The binder covered a surface of helices and adjoining loops, rich in lysine and arginine, on a bacterial toxin 34 domain-containing protein from Oscillatoriales. All structures and binding outcomes described here came from a model, and none was measured.

Target sequence: MPSPGNQADTEIVAQAHALIQAGQAPTMRDALKILMQEAKRNRDMERQQRIKATQKAKDCRRSRQSHDKK

Starting antibody Fv: VH: EVQLVESGPALVKPTQTLTLTCSFSGFSVSDPRVRLSWIRQPPGKALEWLALISLGTSTNYITYSSSLKTRLTISKDTSKSQVVLTMTNMDPVDTATYYCARELDIEDLDVLIVDLWGRGTLVTVSS VL: QPVLTQPPSASGTPGQRVTISCSGSSSNIGDDGVSWYQQVPGTAPKLLIYGNSNRPSGVPDRFSGSKSATSASLAISGLQSEDEADYYCAAEDEDTPLYQVFGGGTKLTVL

Backbone model:
Amino acid sequence: MPSPGNQADTEIVAQAHALIQAGQAPTMRDALKILMQEAKRNRDMERQQRIKATQKAKDCRRSRQSHDKK
Amino acid sequence: EVQLVESGPALVKPTQTLTLTCSFSGFSVSDPRVRLSWIRQPPGKALEWLALISLGTSTNYITYSSSLKTRLTISKDTSKSQVVLTMTNMDPVDTATYYCARELDIEDLDVLIVDLWGRGTLVTVSS
Amino acid sequence: QPVLTQPPSASGTPGQRVTISCSGSSSNIGDDGVSWYQQVPGTAPKLLIYGNSNRPSGVPDRFSGSKSATSASLAISGLQSEDEADYYCAAEDEDTPLYQVFGGGTKLTVL
Repeated sequence: MPSPGNQADTEIVAQAHALIQAGQAPTMRDALKILMQEAKRNRDMERQQRIKATQKAKDCRRSRQSHDKK
Repeated sequence: EVQLVESGPALVKPTQTLTLTCSFSGFSVSDPRVRLSWIRQPPGKALEWLALISLGTSTNYITYSSSLKTRLTISKDTSKSQVVLTMTNMDPVDTATYYCARELDIEDLDVLIVDLWGRGTLVTVSS
Repeated sequence: QPVLTQPPSASGTPGQRVTISCSGSSSNIGDDGVSWYQQVPGTAPKLLIYGNSNRPSGVPDRFSGSKSATSASLAISGLQSEDEADYYCAAEDEDTPLYQVFGGGTKLTVL
């Protein structure tokens, strides 16, 4: 069984992109935070974990890159 | 050179509407990670974030302080390189220095920062 | 009360190391990067530290930041008279993405 904890979830990423396309979030970072707020409101713990894992995949990329204006 | 310059009245009477303009230059507005915000500071007191508008698309992404949202309107005119804040029903407690600020979404660091501040404009609300 | 709590004042003498704390919760400091702003009296704030511990170009390396699950700390080593300023921590608000929350500020006096 695959472990989703270390990988961006493709369904979550697609849903976040849909928010951006709809003008409801300007970036992936904001879109993921909106999805997390919805998952918390719905008390959907599995979805919260999937969103957090997708956020942490971005955080891992953050640790390898320059810190300032790019 | 990147610049943010606030303009607006120095004196406003109670109940009047405040209009502040931020003129910006020296950076691209096509990037959805770039935003302009308004932050105020009453004399001798802490910073208070007011409102934010994204610059990078024709679609406006706007967020207001929850405590002030019924009094605030933010808009942009990218052809003039300006962002405008209006605040209705001014009161003496709204006396503050109002800053225009640039916020950057640093996605690879998962942080939103205020990387550039205007000099601020003092607005006094007094009868 | 601000969501992020800072001591209202701190002090030190030239050459000392001073720390300024910023207390929050797991849902703001724990989830998002912390930034620090320096405001010299009579001037606009400027970015000092971002992403918990990164320094923008032009900020001396005697300024450093760190974070734990519910708090953040700004450290100033080799304290100098020009470090006399107000210092603010900031983090994103959990309830409204894009909404910065500032701490109440710490007035640093250099004796």

Binder residues carry the prefix H: (heavy) or L: (light) and are numbered sequentially along each chain; target residues have no prefix. At the start, H:P32 and H:Y61 lay against P26, and H:R35 paired with D30. Acidic side chains in CDR-H3, CDR-L1 and CDR-L3 formed salt bridges with R29, K33, K40 and K52. Each variant was compared with its parent sequence, the best design so far, and only improvements were carried forward.

L:D31Y, in CDR-L1, left predicted binding essentially unchanged. A salt bridge with K52 gave way to a hydrogen bond with Q55. The binder shifted and L:E94 took up K52, which may have offset the loss.

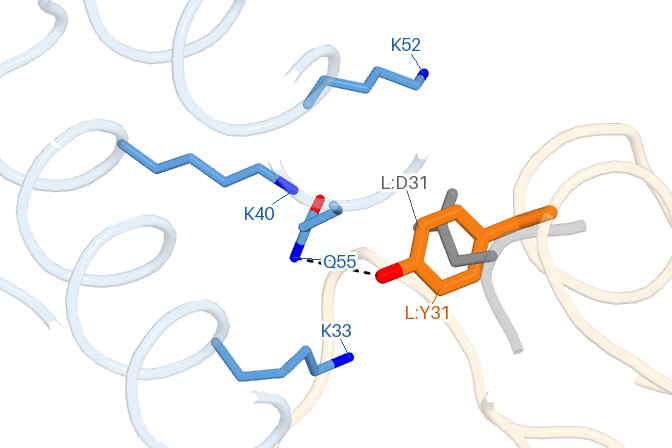
L:D31Y near K52 and Q55, with the old side chain in gray, the new one in orange and target residues in blue. Throughout, dashed lines are the polar contacts of just the one model drawn; some don't hold up in repeat predictions, and the text doesn't count them.

Together, H:Y61F, H:L109W and L:Y50M made little difference to predicted binding. Phenylalanine preserved the CDR-H2 packing against Q24, A25 and P26, suggesting that the hydroxyl was dispensable. H:W109 lost touch with R62 and H67, and the framework residue L:M50 with H67, at no evident net cost.

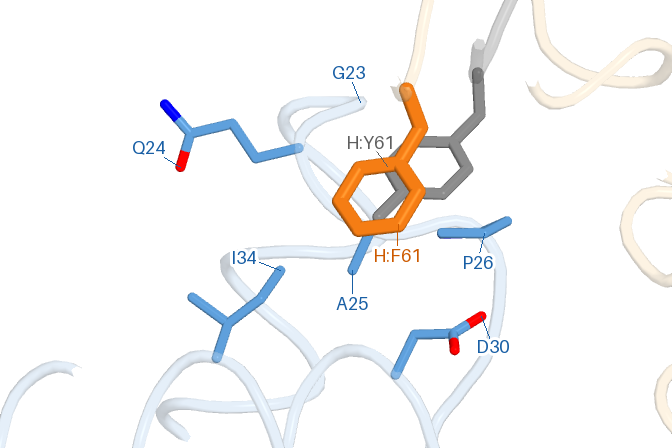
H:Y61F beside Q24, A25 and P26.

The combination of H:Y61N, H:L112Y and L:L98G reduced predicted binding. In the parent sequence, H:Y61 and L:L98 both rested on P26, while H:L112 grazed R29. The variant could not be placed reliably. Stripping nonpolar surface from around P26 was a plausible cause, although no substitution was isolated.

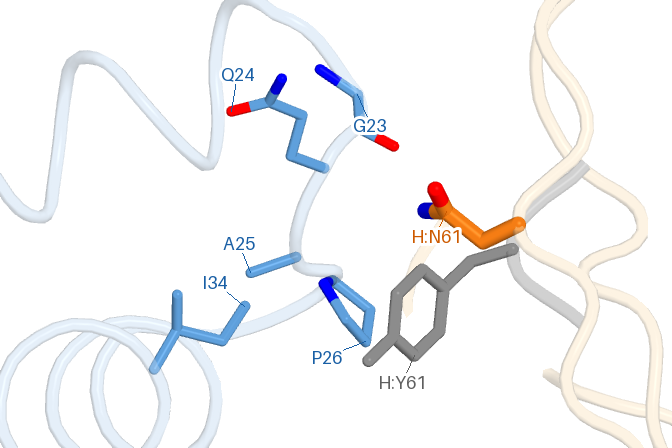
H:Y61N with Q24, A25, P26 and I34.

With H:V111E in CDR-H3, predicted binding stayed about level. The valine had only brushed R29, and the modelled complex was too uncertain to show whether glutamate reached that arginine.

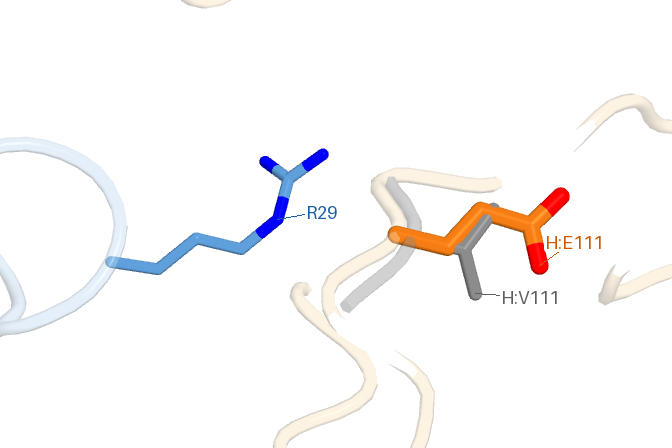
H:V111E near R29, superimposed on the parent's pose.

L:D32W was expected to help, and this variant became the parent sequence. The CDR-L1 aspartate had formed salt bridges with R29 and K33; tryptophan instead packed against K33, while L:D93 gained a backbone hydrogen bond to K33 and L:E94 a salt bridge with K52. With L:E92 also serving R29 and K33, a broad ring may have been worth more than another charge.

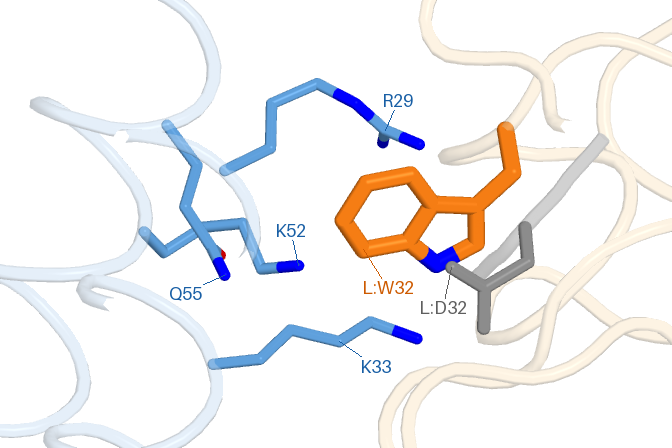
L:D32W among R29, K33, K52 and Q55.

Lengthening a CDR-H3 acid through H:D108E had no appreciable effect on predicted binding. Its hydrogen bond to the Q65 backbone disappeared, perhaps balanced by new packing between H:E107 and R62.

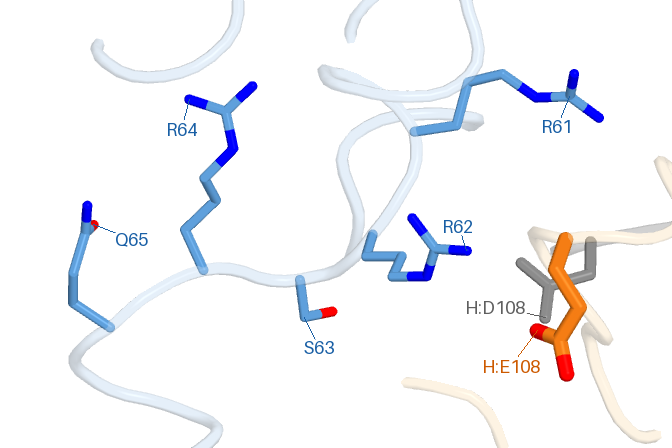
H:D108E alongside target residues R61 to Q65.

A variant carrying H:R33E, H:D105E and H:V111R was less likely to bind, by the model. Previously, H:R33 had hydrogen-bonded to S63, H:D105 had paired with R29, and H:V111 had lain at the edge of R29. No dependable pose emerged. An arginine near R29 could have been repulsive, but either of the other changes might equally have been responsible.

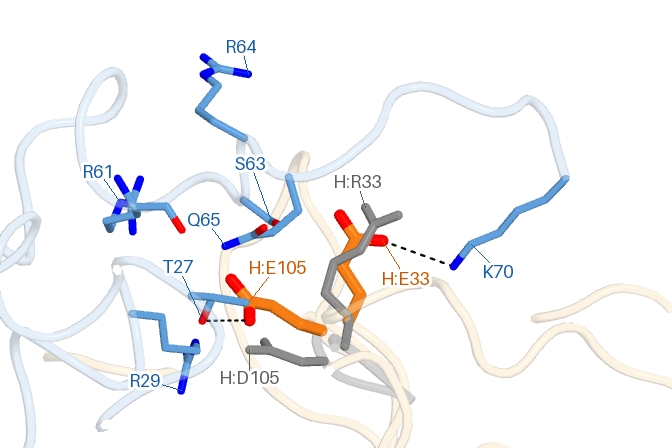
H:D105E and H:R33E with T27, R29 and S63.

Predicted binding was unchanged by H:L104I in CDR-H3. The isomer gave up leucine's contact with K70, and the backbone hydrogen bond from L:D93 to K33 also lapsed, so neither appeared essential.

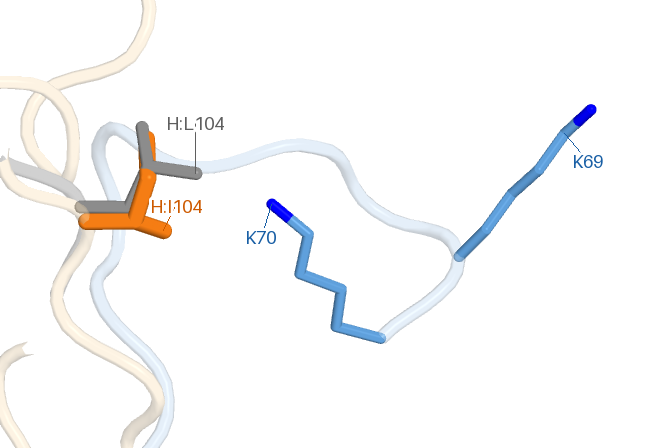
H:L104I near K69 and K70.

H:D105H, H:E107Q and L:Y50H together reduced predicted binding sharply. Both acids had engaged R29, by a salt bridge and by packing respectively, and L:Y50 had rested on H67. The model found no convincing arrangement for the variant. Removing negative charge around R29 was a likely explanation, though the individual effects could not be separated.

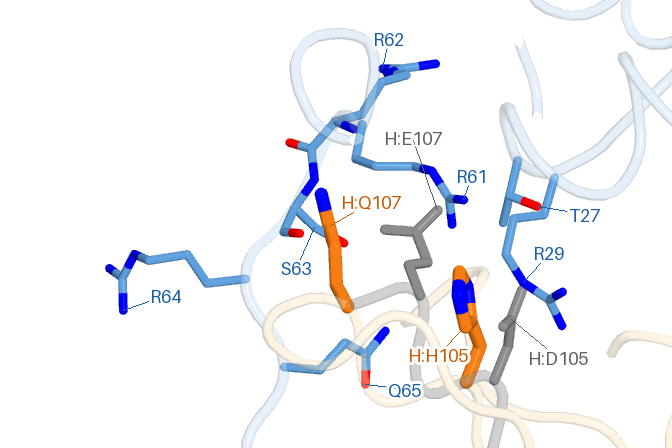
H:E107Q and H:D105H near T27, R29 and R62, overlaid on the parent's pose.

H:L112E improved predicted binding and was carried forward. Like leucine, the glutamate made only marginal contact with R29, but the binder shifted. H:D105 now packed against R29, H:D110 paired with K56, and H:Y61 traded Q24 and A25 for D30, while L:W32 left K33. Extra negative charge in CDR-H3 may have suited this basic surface even without a salt bridge of its own.

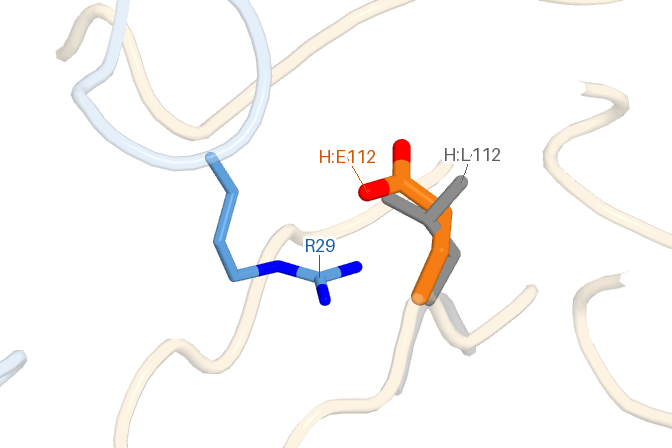
H:L112E beside R29.

Combining H:D31T, H:D105Q and H:E107Y was expected to hurt severely. H:D31 had no stable partner, whereas H:D105 had bonded to T27 and R29, and H:E107 had lain against R29. The variant's position was unresolved, but the outcome again suggested a need for acids around that arginine.

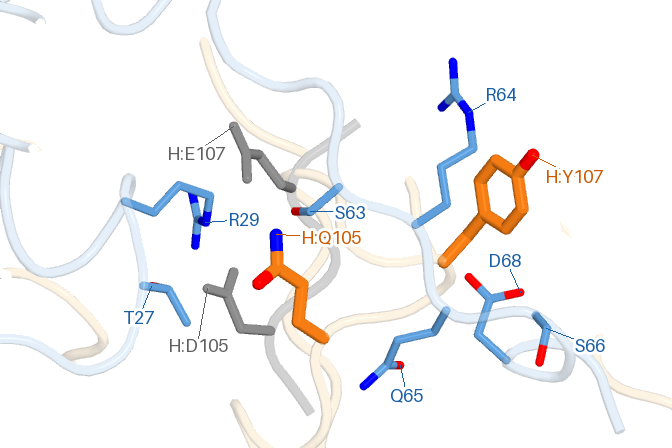
H:E107Y and H:D105Q near T27, R29 and R64, superimposed on the parent's pose.

With H:P32L, L:N54Q and L:D95W, predicted binding was reduced. Leucine kept the contact with P26, and neither L:N54 nor L:Q54 engaged the target steadily. The clearest change was in CDR-L3, where a salt bridge with K40 became tryptophan packing. That lost charge pair was a possible cause, untested alone.

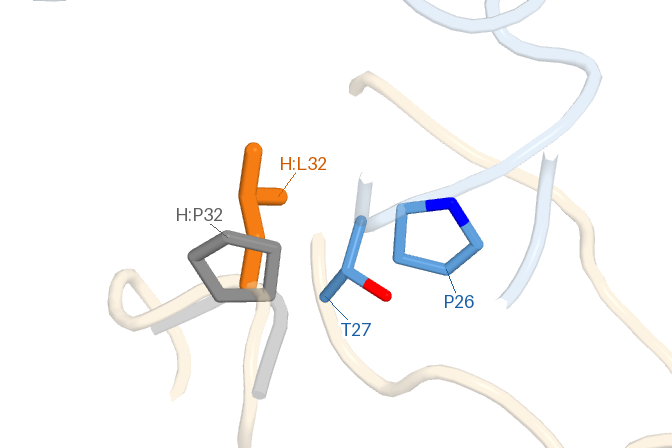
H:P32L next to P26 and T27.

L:P97F left the design about as likely to bind, by the model. The larger CDR-L3 side chain extended its packing from Q37 to M36 and K40. Other packing appeared too, but the loss of the H:D110 salt bridge with R61 and the L:E94 backbone hydrogen bond to K40 may have cancelled any gain.

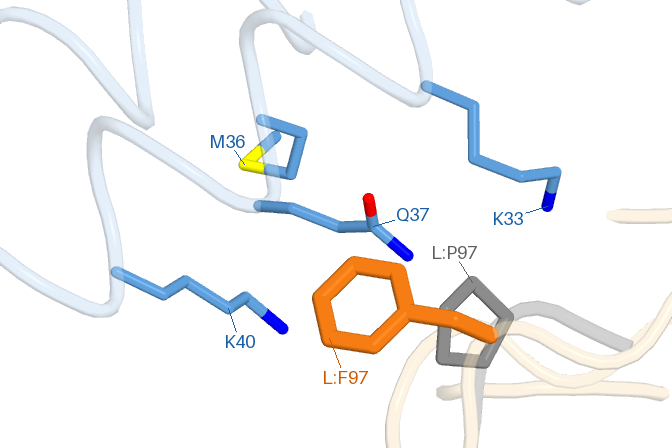
L:P97F with K33, M36, Q37 and K40.

H:D31W, in CDR-H1, greatly reduced predicted binding. The aspartate had made no persistent contact and the variant had no reliable pose, so the contacts did not explain the result. The bulky ring may have disturbed the loop.

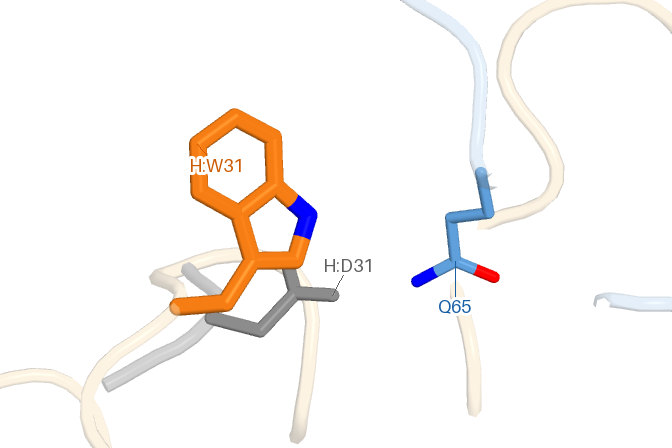
H:D31W and target Q65, overlaid on the parent's pose.

The set H:D31S, H:D108E and L:P97F improved predicted binding and gave the new parent sequence. Neither heavy-chain substitution made steady contact, whereas L:F97 added K33 to the Q37 contact that proline had made. L:D31 replaced H:D110 as the salt-bridge partner of K56, and L:E94 gained contacts with M36 and Q55. H:D108E and L:P97F had each been neutral alone, the former in an earlier parent, so the benefit could have come from H:D31S or from the combination.

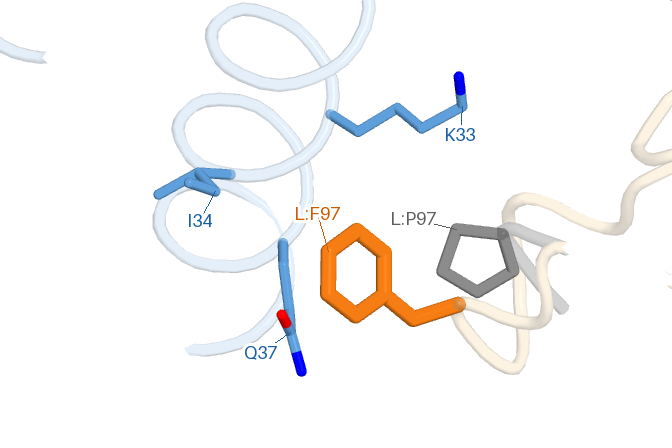
L:P97F beside K33, I34 and Q37.

H:T59P in CDR-H2 was expected neither to help nor to hurt. Proline replaced a hydrogen bond to the G23 backbone with packing on the same residue, and H:D105 lost its hydrogen bond to T27. Neither bond seemed critical.

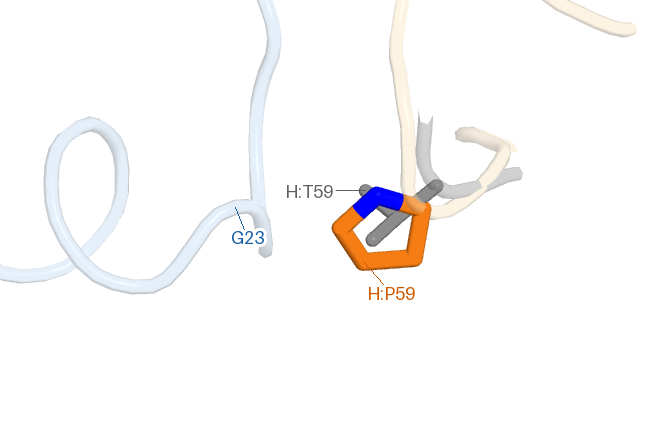
H:T59P next to G23.

After H:P32S, predicted binding remained much the same. Serine still lay against P26, suggesting that this CDR-H1 contact did not require a ring. The bond between H:D105 and T27 was again lost without apparent penalty.

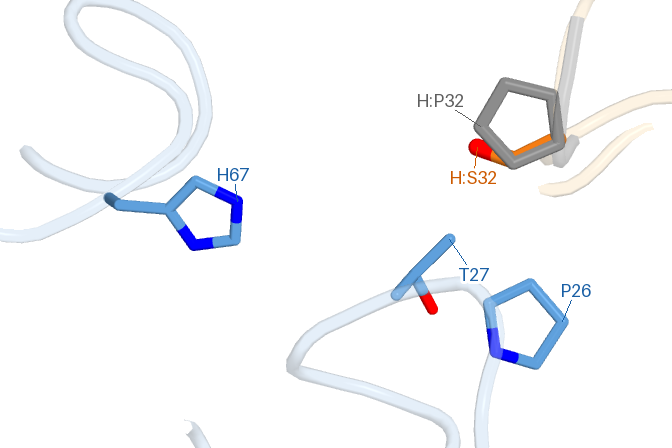
H:P32S with P26, T27 and H67.

H:E107L made the design far less likely to bind, by the model. Glutamate had packed against R29 and R62; leucine kept only R29, and L:E94 lost its hydrogen bond to Q55. Although H:E107 showed no salt bridge, its charge probably suited the neighbouring arginines. This reading also fitted the large losses in the combinations that placed glutamine or tyrosine here.

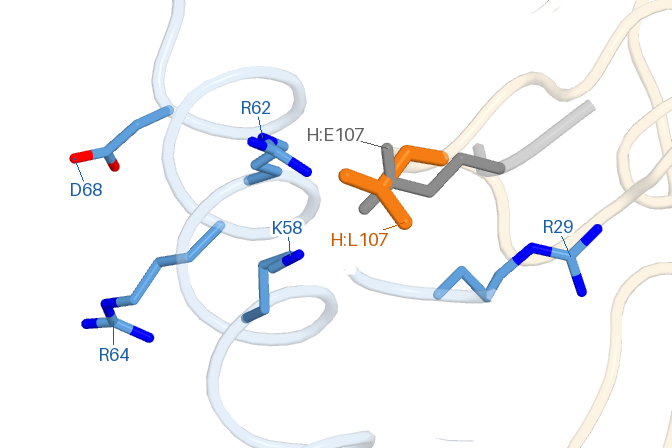
H:E107L among R29, K58, R62 and R64.

The best design carried H:D31S, H:D108E, H:L112E, L:D32W and L:P97F. Its predicted binding was greatly improved over the start, with moderate confidence in the modelled interface.

Final sequence: VH: EVQLVESGPALVKPTQTLTLTCSFSGFSVSSPRVRLSWIRQPPGKALEWLALISLGTSTNYITYSSSLKTRLTISKDTSKSQVVLTMTNMDPVDTATYYCARELDIEELDVEIVDLWGRGTLVTVSS VL: QPVLTQPPSASGTPGQRVTISCSGSSSNIGDWGVSWYQQVPGTAPKLLIYGNSNRPSGVPDRFSGSKSATSASLAISGLQSEDEADYYCAAEDEDTFLYQVFGGGTKLTVL

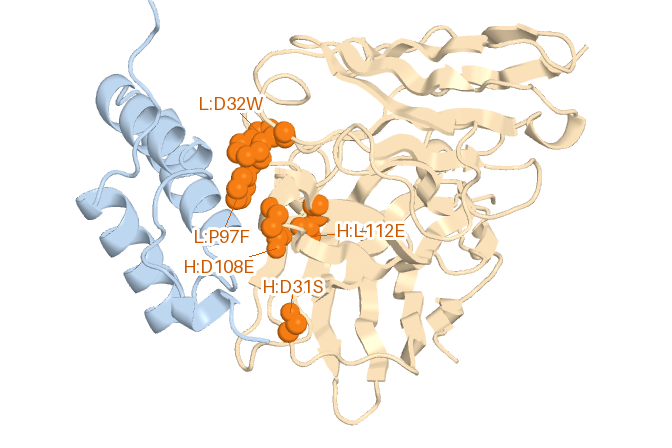
The final complex, with the target in pale blue, the binder in pale orange and side chains that differ from the start as orange spheres.

Overall, the predictions favored acids facing the target's basic side chains. H:D105 and H:E107 met R29, L:E92 bridged R29 and K33, L:D95 paired with K40, and L:D31 and L:E94 engaged K52. The evidence was strongest for keeping glutamate at H:107 and adding it at H:112; H:D105 and L:D95 were changed only in combinations. The target's acidic D30 was matched by H:R35.

Aromatic side chains complemented these charges: tryptophan at L:32, which finally lay against Q55, tyrosine or phenylalanine at H:61 against P26, and, less certainly, phenylalanine at L:97 against K33 and Q37. Contacts with H67 and K70 appeared expendable. The predictions argued against neutralizing the acids around R29, placing tryptophan at H:31 and, on the evidence of a combined change, shrinking the side chains that covered P26.